# Nanobody variants against the HicA toxin

The starting design is a 123-residue nanobody that sits against a mostly helical surface of HicA, the toxin of a Bradyrhizobium toxin-antitoxin pair.

Target sequence: MHKQKKPAAELEEIVKQRIGAGDFKVTVHRNPETGWHATIYGRQPAEVHRCQIMAETVVAELCQHYDLAD

Starting nanobody: QVQLVESGGGLVQAGGSLRLSCAASGAGFRIKAMTWFRQAPGKEREFVAAVNFVTDRPTYLPSVKGRFTISRDNAKNTVYLQMSSLKPEDTAVYYCGGIVSPRGRPGPLQEYWGQGTQVTVSS

In silico complex, binder last:
Amino acid sequence: MHKQKKPAAELEEIVKQRIGAGDFKVTVHRNPETGWHATIYGRQPAEVHRCQIMAETVVAELCQHYDLAD
Amino acid sequence: QVQLVESGGGLVQAGGSLRLSCAASGAGFRIKAMTWFRQAPGKEREFVAAVNFVTDRPTYLPSVKGRFTISRDNAKNTVYLQMSSLKPEDTAVYYCGGIVSPRGRPGPLQEYWGQGTQVTVSS
């Protein structure tokens, strides 16, 4: 099954929406093993860590359907 | 709604072991991950361990890696934290967290917390 390619900004918005409200930013990067992954940036270390765990669950699901466009 | 119930805390001497349990209950949700955080008096809450239910991948705070093991019972929505080689600095209230998604409708992930269980490691 071919994955749909999406630009980084679109994947970042999808991940942010799945995590929900908060003072953080999502940045998408290429990853040799899964194609791409998401990193959370924010001012509060505890919130960033929790959001990073959430992002990992979201990306694990999204990587089955979406790939990062060039 | 989801409820998380921790158990297994207590008083133990340094070098000892404890096993914490966290049972998740509720309808209408899928569990995506379960986590352990801890908080000592006067300190910020600190990540300890998590297991991703989608990938089955565990993650640990570096200072507990090799001493603590997180595991899950696939049939029961229950996770365990096996704590070994305990040190006085492991003294804290340990909180279980659950990251869930609703069944049957799209929406953001939801996060639930248990009441906490006290772990005290004496010298």
């Amino acid at each position: 099954m071919h994955k749909q390619k999406k630009p980084a900004a679109e994947l970042e918005e999808i991940v942010k929406q799945r995590i929900g409200a908060g003072d953080f930013k999502v940045t998408v990067h290429r990853n040799p093993e899964t194609g791409w992954h998401a990193t959370i940036y924010g001012r509060q270390p505890a919130e960033v860590h929790r959001c990073q765990i959430m992002a990992e669950t979201v990306v694990a699901e999204l990587c089955q359907h979406y790939d990062l466009a060039d | 709604q989801v409820q998380l119930v921790e158990s297994g805390g207590g008083l133990v001497q340094a070098g000892g072991s404890l096993r914490l349990s966290c049972a998740a209950s509720g309808a209408g949700f899928r569990i995506k991950a379960m986590t352990w955080f801890r908080q000592a008096p006067g300190k910020e809450r600190e990540f300890v361990a998590a297991v991703n239910f989608v990938t089955d991948r565990p993650t640990y705070l570096p200072s507990v890696k090799g001493r603590f093991t997180i595991s899950r019972d696939n049939a029961k929505n229950t996770v365990y934290l096996q704590m070994s080689s305990l040190k006085p600095e492991d003294t804290a209230v340990y909180y279980c967290g659950g990251i869930v998604s609703p069944r049957g409708r799209p929406g953001p992930l939801q996060e639930y917390w248990g009441q906490g269980t006290q772990v005290t490691v004496s010298s």

Residues are numbered sequentially along each chain, not by an antibody scheme. All structures here are predicted, and every shift in binding is computed from them rather than measured.

In the nanobody's CDR1, Lys32 rests on target Thr57 and forms a salt bridge with target Glu61, while Thr35 meets target Ile53. Framework Phe37 lies against target Arg50, and framework Phe47 against target His49 and Ile53. Val54 of CDR2 touches target Ala60 and Glu61. In CDR3, Ile99 covers target Ile53 and Met54, and Leu109 contacts target Met54 and Val58 while sharing a backbone hydrogen bond with target Arg18. The same loop's Glu111 lies along target Arg50 and Met54, pairing its charge with the arginine.

Each variant is built on and compared with the working design, the best one so far. All changes are in the nanobody.

1. What does K32Y do in CDR1? The modelled interaction gets weaker. Lysine lies on target Thr57 and pairs with target Glu61, whereas the tyrosine variant cannot be placed reliably. Losing a flexible, positive side chain beside a glutamate is a plausible cause.

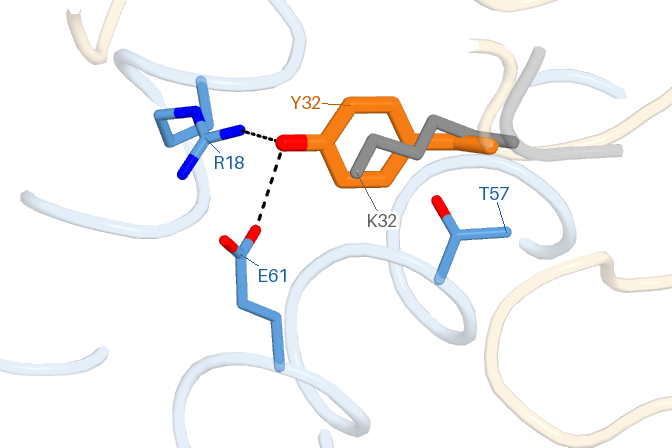
K32Y near target Arg18, Thr57 and Glu61, with the old side chain in gray, the new one in orange and target residues in blue. Here and below, any dashes link polar atoms that lie close in one sampled model; the text counts only contacts that most of the models share.

2. How do T35N and I99L fare together? The predicted effect is negative. Both original residues touch target Ile53, and the isoleucine also reaches target Met54. Their beta-branched shapes may suit this hydrophobic patch, but the variant has no dependable pose, and neither change can be blamed alone.

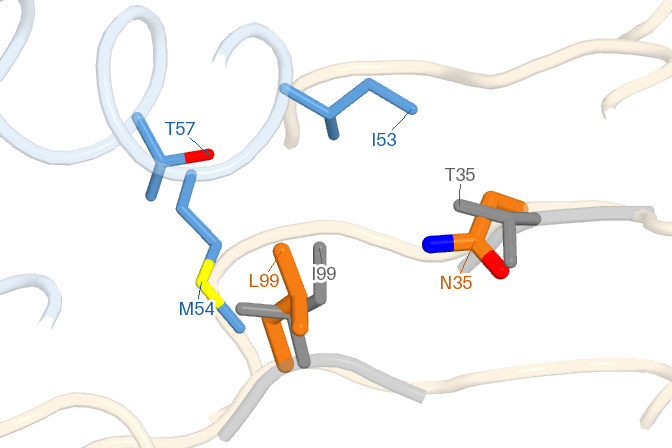
T35N and I99L beside target Ile53, Met54 and Thr57.

3. What follows from pairing N52V in CDR2 with P106T in CDR3? The modelled interface improves, and both changes enter the working design. Binder Asn52 only grazes target Glu56 and Thr57; valine does likewise and also brushes target Ile53. Binder position 106 has no lasting contact either way, while binder Leu109 gains one with target Thr57. A small nonpolar side chain may suit the edge of the patch, though its contribution is not isolated.

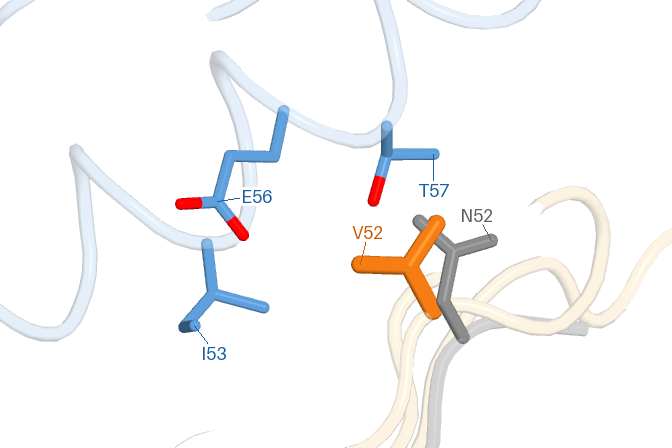
N52V beside target Ile53, Glu56 and Thr57.

4. How does the complex respond to K32L? The variant is predicted to bind much more weakly. Leucine keeps the contact with target Thr57, but binder Thr35 loses target Ile53. The lysine's salt bridge is already absent from this working design's model, so the contacts explain little of so large a drop.

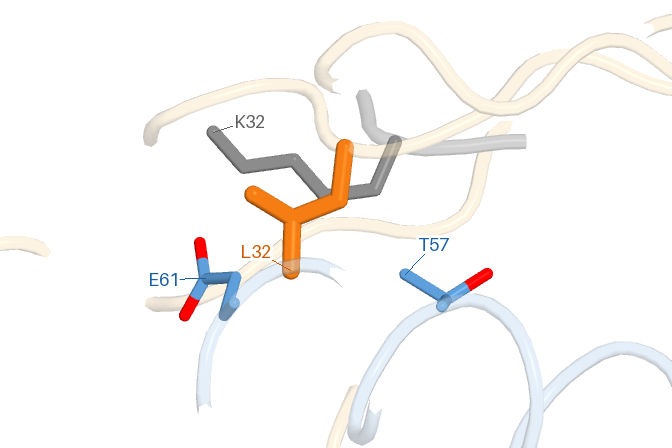
K32L with target Thr57 and Glu61.

5. What is the effect of P102K in CDR3? It is predicted to destabilize the complex. Proline lightly touches target Arg18, and lysine finds no steady partner, although binder Lys32 regains its salt bridge to target Glu61. The proline may matter mainly by restraining the loop.

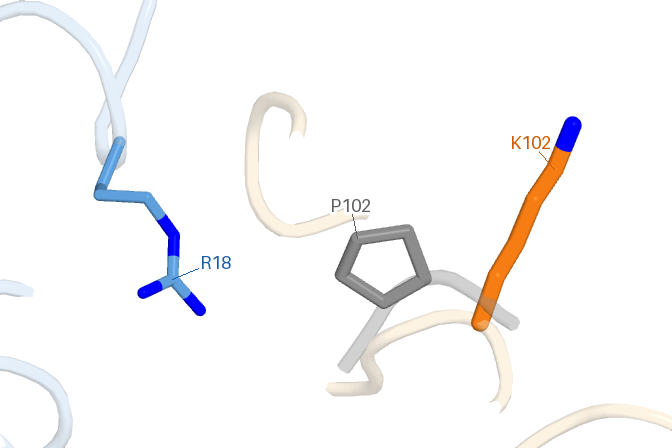
P102K near target Arg18.

6. What happens when A50M accompanies L109D? The modelled interface deteriorates sharply, and no reliable pose emerges. Beforehand, binder Ala50 sits on target Ile53, and binder Leu109 nestles among target Met54, Thr57 and Val58. Burying a negative charge there is probably costly, and methionine may crowd the alanine's site, but the two effects cannot be separated.

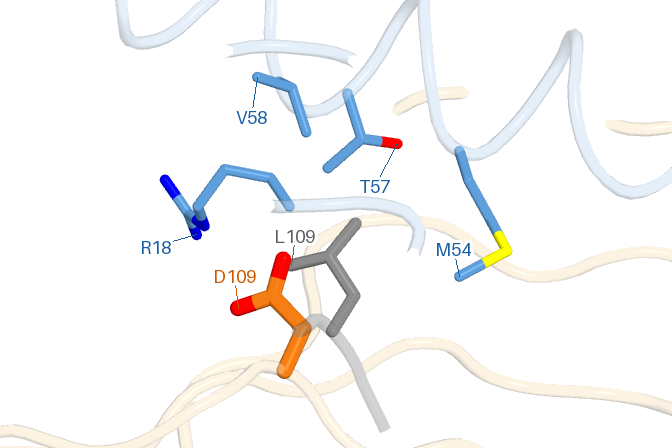
L109D, overlaid on the earlier design's pose, with target Arg18, Met54, Thr57 and Val58.

7. Where do K32T and R105W take the design? The modelled interaction gets weaker. Threonine still touches target Thr57, and tryptophan skims target Arg18 much as arginine does. Binder Ser101 gains a hydrogen bond to target Arg18, while binder Leu109 picks up packing against that arginine and loses target Thr57. The result fits a preference for lysine at binder position 32, though either change could contribute.

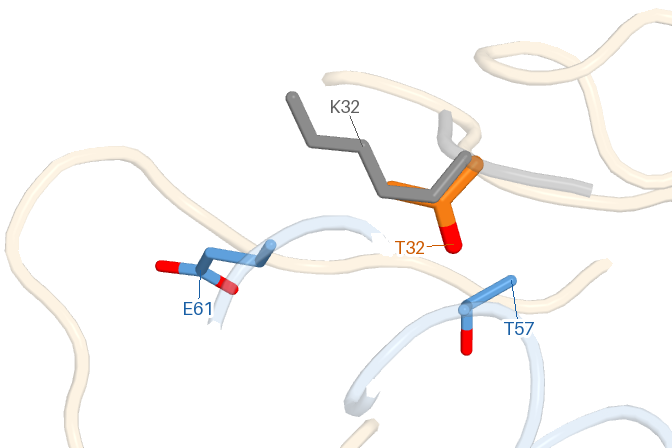
K32T with target Thr57 and Glu61.

8. What does S101N do in CDR3? The predicted effect is about neutral, so the working design keeps serine. That serine only brushes target Arg18 and Glu61, whereas asparagine hydrogen-bonds to both. The new bonds may merely repay the cost of taking these polar groups away from water.

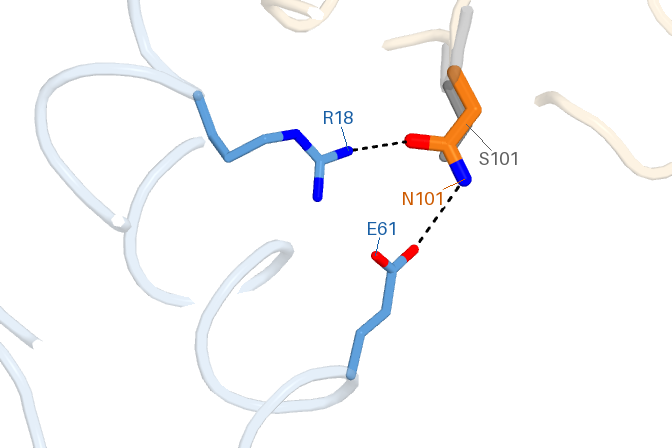
S101N with target Arg18 and Glu61.

9. What comes of shortening two side chains through I99V and E111D? The variant is predicted to bind more weakly. Valine keeps target Met54 but no longer reaches target Ile53. Aspartate retains the salt bridge to target Arg50 and the contact with target Met54, yet stops lying along the arginine. Thinner packing at either site may be responsible.

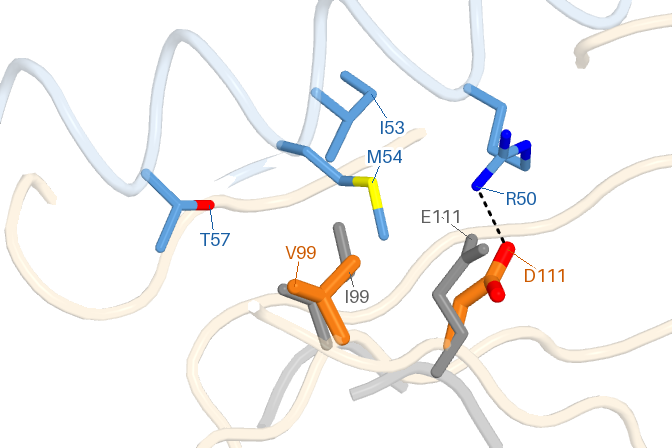
I99V and E111D with target Arg50, Ile53, Met54 and Thr57.

10. How do R105K and G107R play out in CDR3? Together they are predicted to stabilize the complex, and both are carried forward. Binder position 105 goes from a glancing touch to a backbone hydrogen bond with target Arg18, and position 107 keeps its own such bond. Binder Ser101 adds a hydrogen bond to that arginine, and binder Leu109 now presses against it. The loop seems to settle better here, though neither change is tested alone.

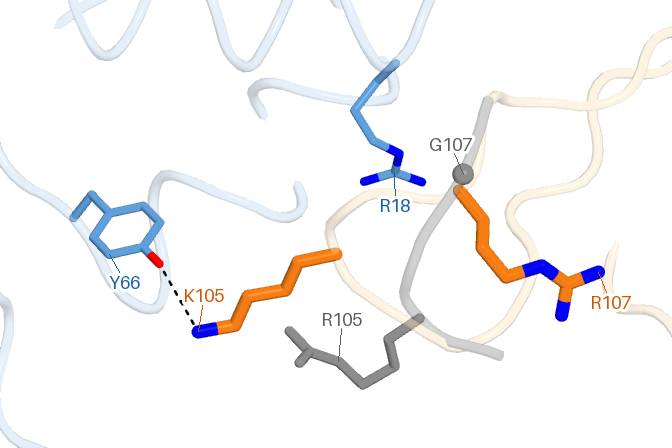
R105K and G107R, with the two designs superimposed, near target Arg18 and Tyr66.

11. What does E111T do beside target Arg50? The modelled interaction gets stronger, and threonine joins the working design. It replaces the salt bridge with a hydrogen bond and still lies against the arginine, but gives up target Met54. Binder Val52 gains packing with target Thr57, and binder Pro108 with target Gly20, while binder Ser101, Lys105 and Arg107 lose their hydrogen bonds to target Arg18. A better overall fit may outweigh the lost polar contacts.

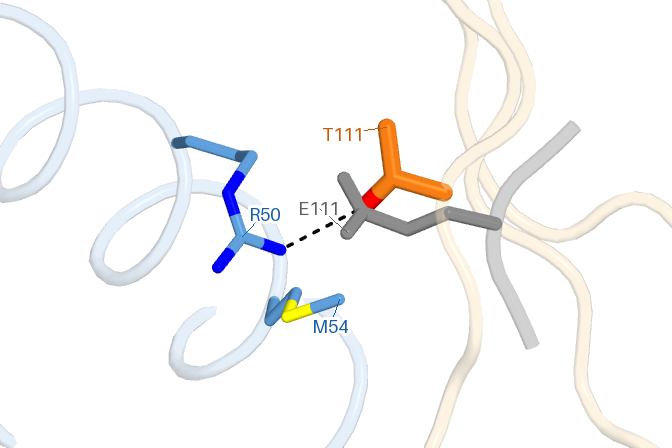
E111T with target Arg50 and Met54.

12. How does K32L fare alongside S101I? The predicted effect is negative. Leucine stays on target Thr57 but cannot keep the salt bridge to target Glu61, and isoleucine loses serine's faint contact with target Arg18. Binder Thr106 now engages target Arg18, and binder Arg107 bonds to target Gln17, but binder Pro108 leaves target Gly20 and binder Leu109 leaves target Thr57. The new contacts apparently fail to offset the losses.

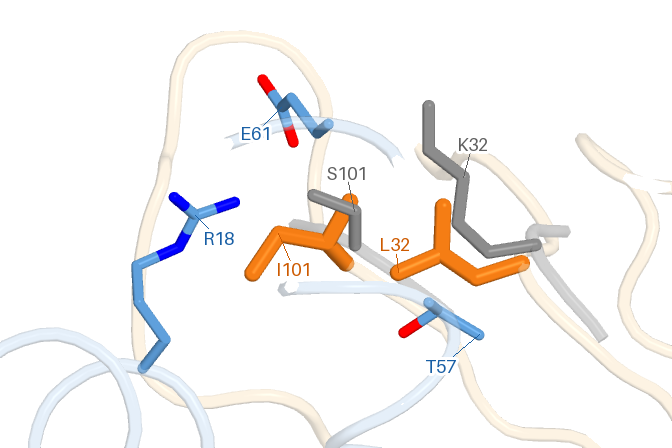
K32L and S101I with target Arg18, Thr57 and Glu61.

13. What happens when I99W puts an aromatic side chain in CDR3? The modelled interface deteriorates greatly. Tryptophan touches target Ile53 as well as Met54, and binder Ala33 and Ser101 gain contacts too. However, binder Lys32, Thr35 and Phe37 lose their packing against target Thr57, Ile53 and Ala46, respectively. The bulky ring probably displaces its neighbours.

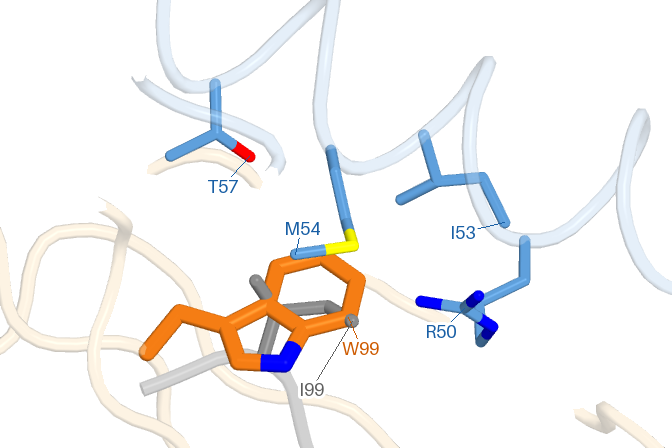
I99W with target Arg50, Ile53, Met54 and Thr57.

14. What is the result of L109T? The variant is predicted to bind far more weakly. Leucine contacts target Met54, Thr57 and Val58 while its backbone bonds to target Arg18; with threonine, the nanobody's placement becomes uncertain. This single change points to the leucine as an anchor, whose site a shorter, more polar residue presumably cannot fill.

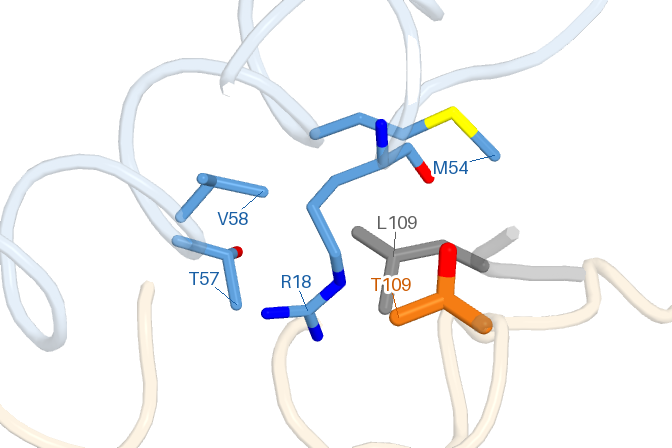
L109T, overlaid on the earlier design's pose, with target Arg18, Met54, Thr57 and Val58.

15. What do T35D and V52L do in combination? Their predicted effect is strongly negative. Aspartate forms a salt bridge with target Arg50 while staying against target Ile53, and leucine keeps target Glu56 but loses target Thr57. Binder Gly98 and Trp113 also engage target Arg50, but binder Thr111 loses its hydrogen bond there, and binder Pro108 and Leu109 lose packing. A charge beside a hydrophobic residue, extra bulk at binder position 52, or both may be to blame.

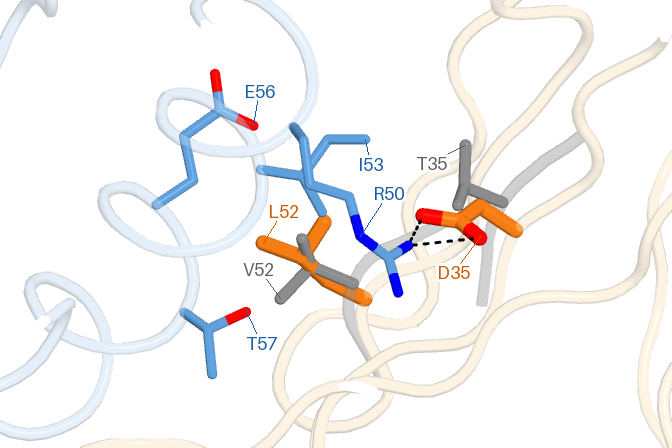
T35D and V52L with target Arg50, Ile53, Glu56 and Thr57.

16. How does I99E affect the interface? It is predicted to destabilize the complex severely. Glutamate still touches target Met54, and binder Trp113 gains target Arg50, but binder Thr35 and Phe47 both lose target Ile53, and binder Pro108 leaves target Gly20. A carboxylate is likely a poor match for this nonpolar surface.

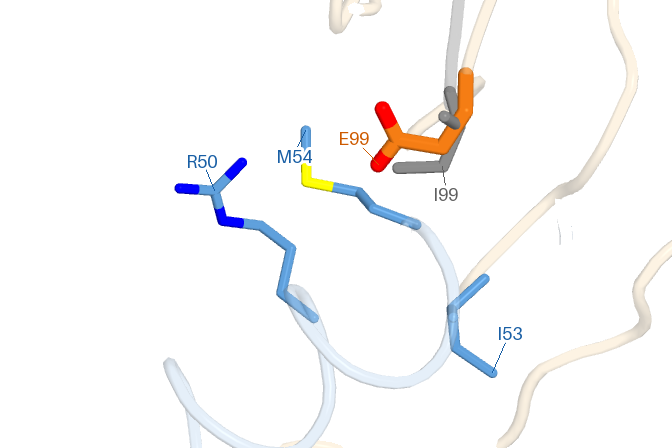
I99E with target Arg50, Ile53 and Met54.

17. What about the chemically similar replacements V52I and L109I? The modelled interaction gets much weaker. In the working design, the valine lies on target Glu56 and Thr57, and the leucine on target Met54, Thr57 and Val58. The variant yields no trustworthy contacts to compare. Isoleucine branches closer to the backbone than leucine, so shape may matter at binder position 109, though the larger residue at 52 could also contribute.

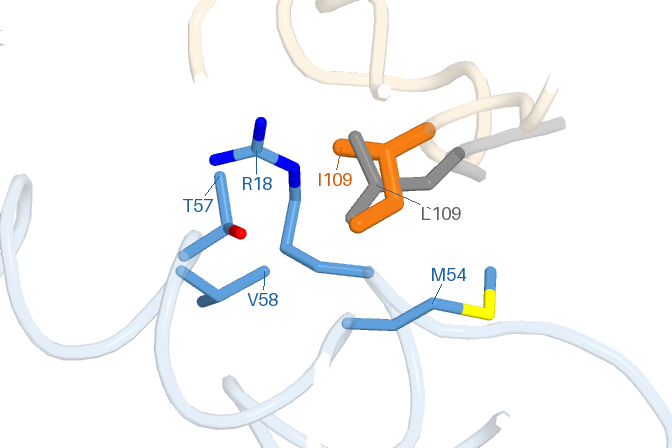
L109I with target Arg18, Met54, Thr57 and Val58.

18. What results from R57H with L109Y? The variant is predicted to bind much more weakly and has no well-defined pose. Binder Arg57 only skims target Glu56, whereas binder Leu109 is closely engaged with target Met54, Thr57 and Val58. A poorly fitting tyrosine is therefore the likelier cause, although this pair does not isolate it.

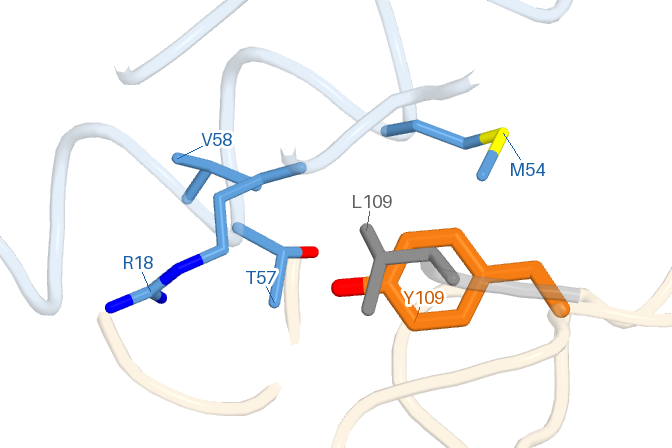
L109Y with target Arg18, Met54, Thr57 and Val58.

The best design overall is variant 11, which carries N52V, R105K, P106T, G107R and E111T. It is predicted to bind far more tightly than the starting nanobody, and its interface is modelled with moderate confidence.

Final nanobody: QVQLVESGGGLVQAGGSLRLSCAASGAGFRIKAMTWFRQAPGKEREFVAAVVFVTDRPTYLPSVKGRFTISRDNAKNTVYLQMSSLKPEDTAVYYCGGIVSPRGKTRPLQTYWGQGTQVTVSS

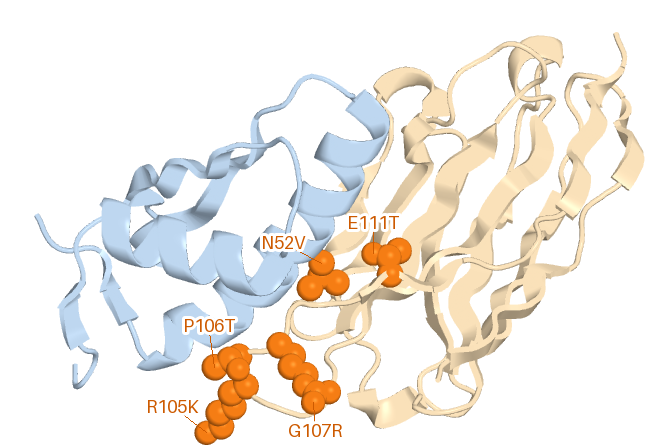
The whole final complex, with the target in pale blue, the nanobody in pale orange and side chains that differ from the start as orange spheres.

Against this target, the predictions favor closely fitted, nonpolar packing on the helix bearing Ile53, Met54, Thr57 and Val58. Binder Leu109 and Ile99 appear central, since every variant that replaces either fares worse. Binder Thr35, Phe47 and Ala50 surround target Ile53, with binder Phe37, Val52, Val54 and Pro108 extending the contact surface.

Around that core, the predictions favor lysine at binder position 32, within reach of target Glu61, and a small hydrogen-bonding threonine at 111, against target Arg50. Binder Val52 with Thr106, and Lys105 with Arg107, are supported only as pairs, and binder Pro102 is preferred to lysine.

The predictions argue against uncharged replacements for binder Lys32, a bulky ring or an acid at 99, and departures from leucine at 109. They also discourage adding a hydrogen bond or salt bridge at the expense of packing against the target helix.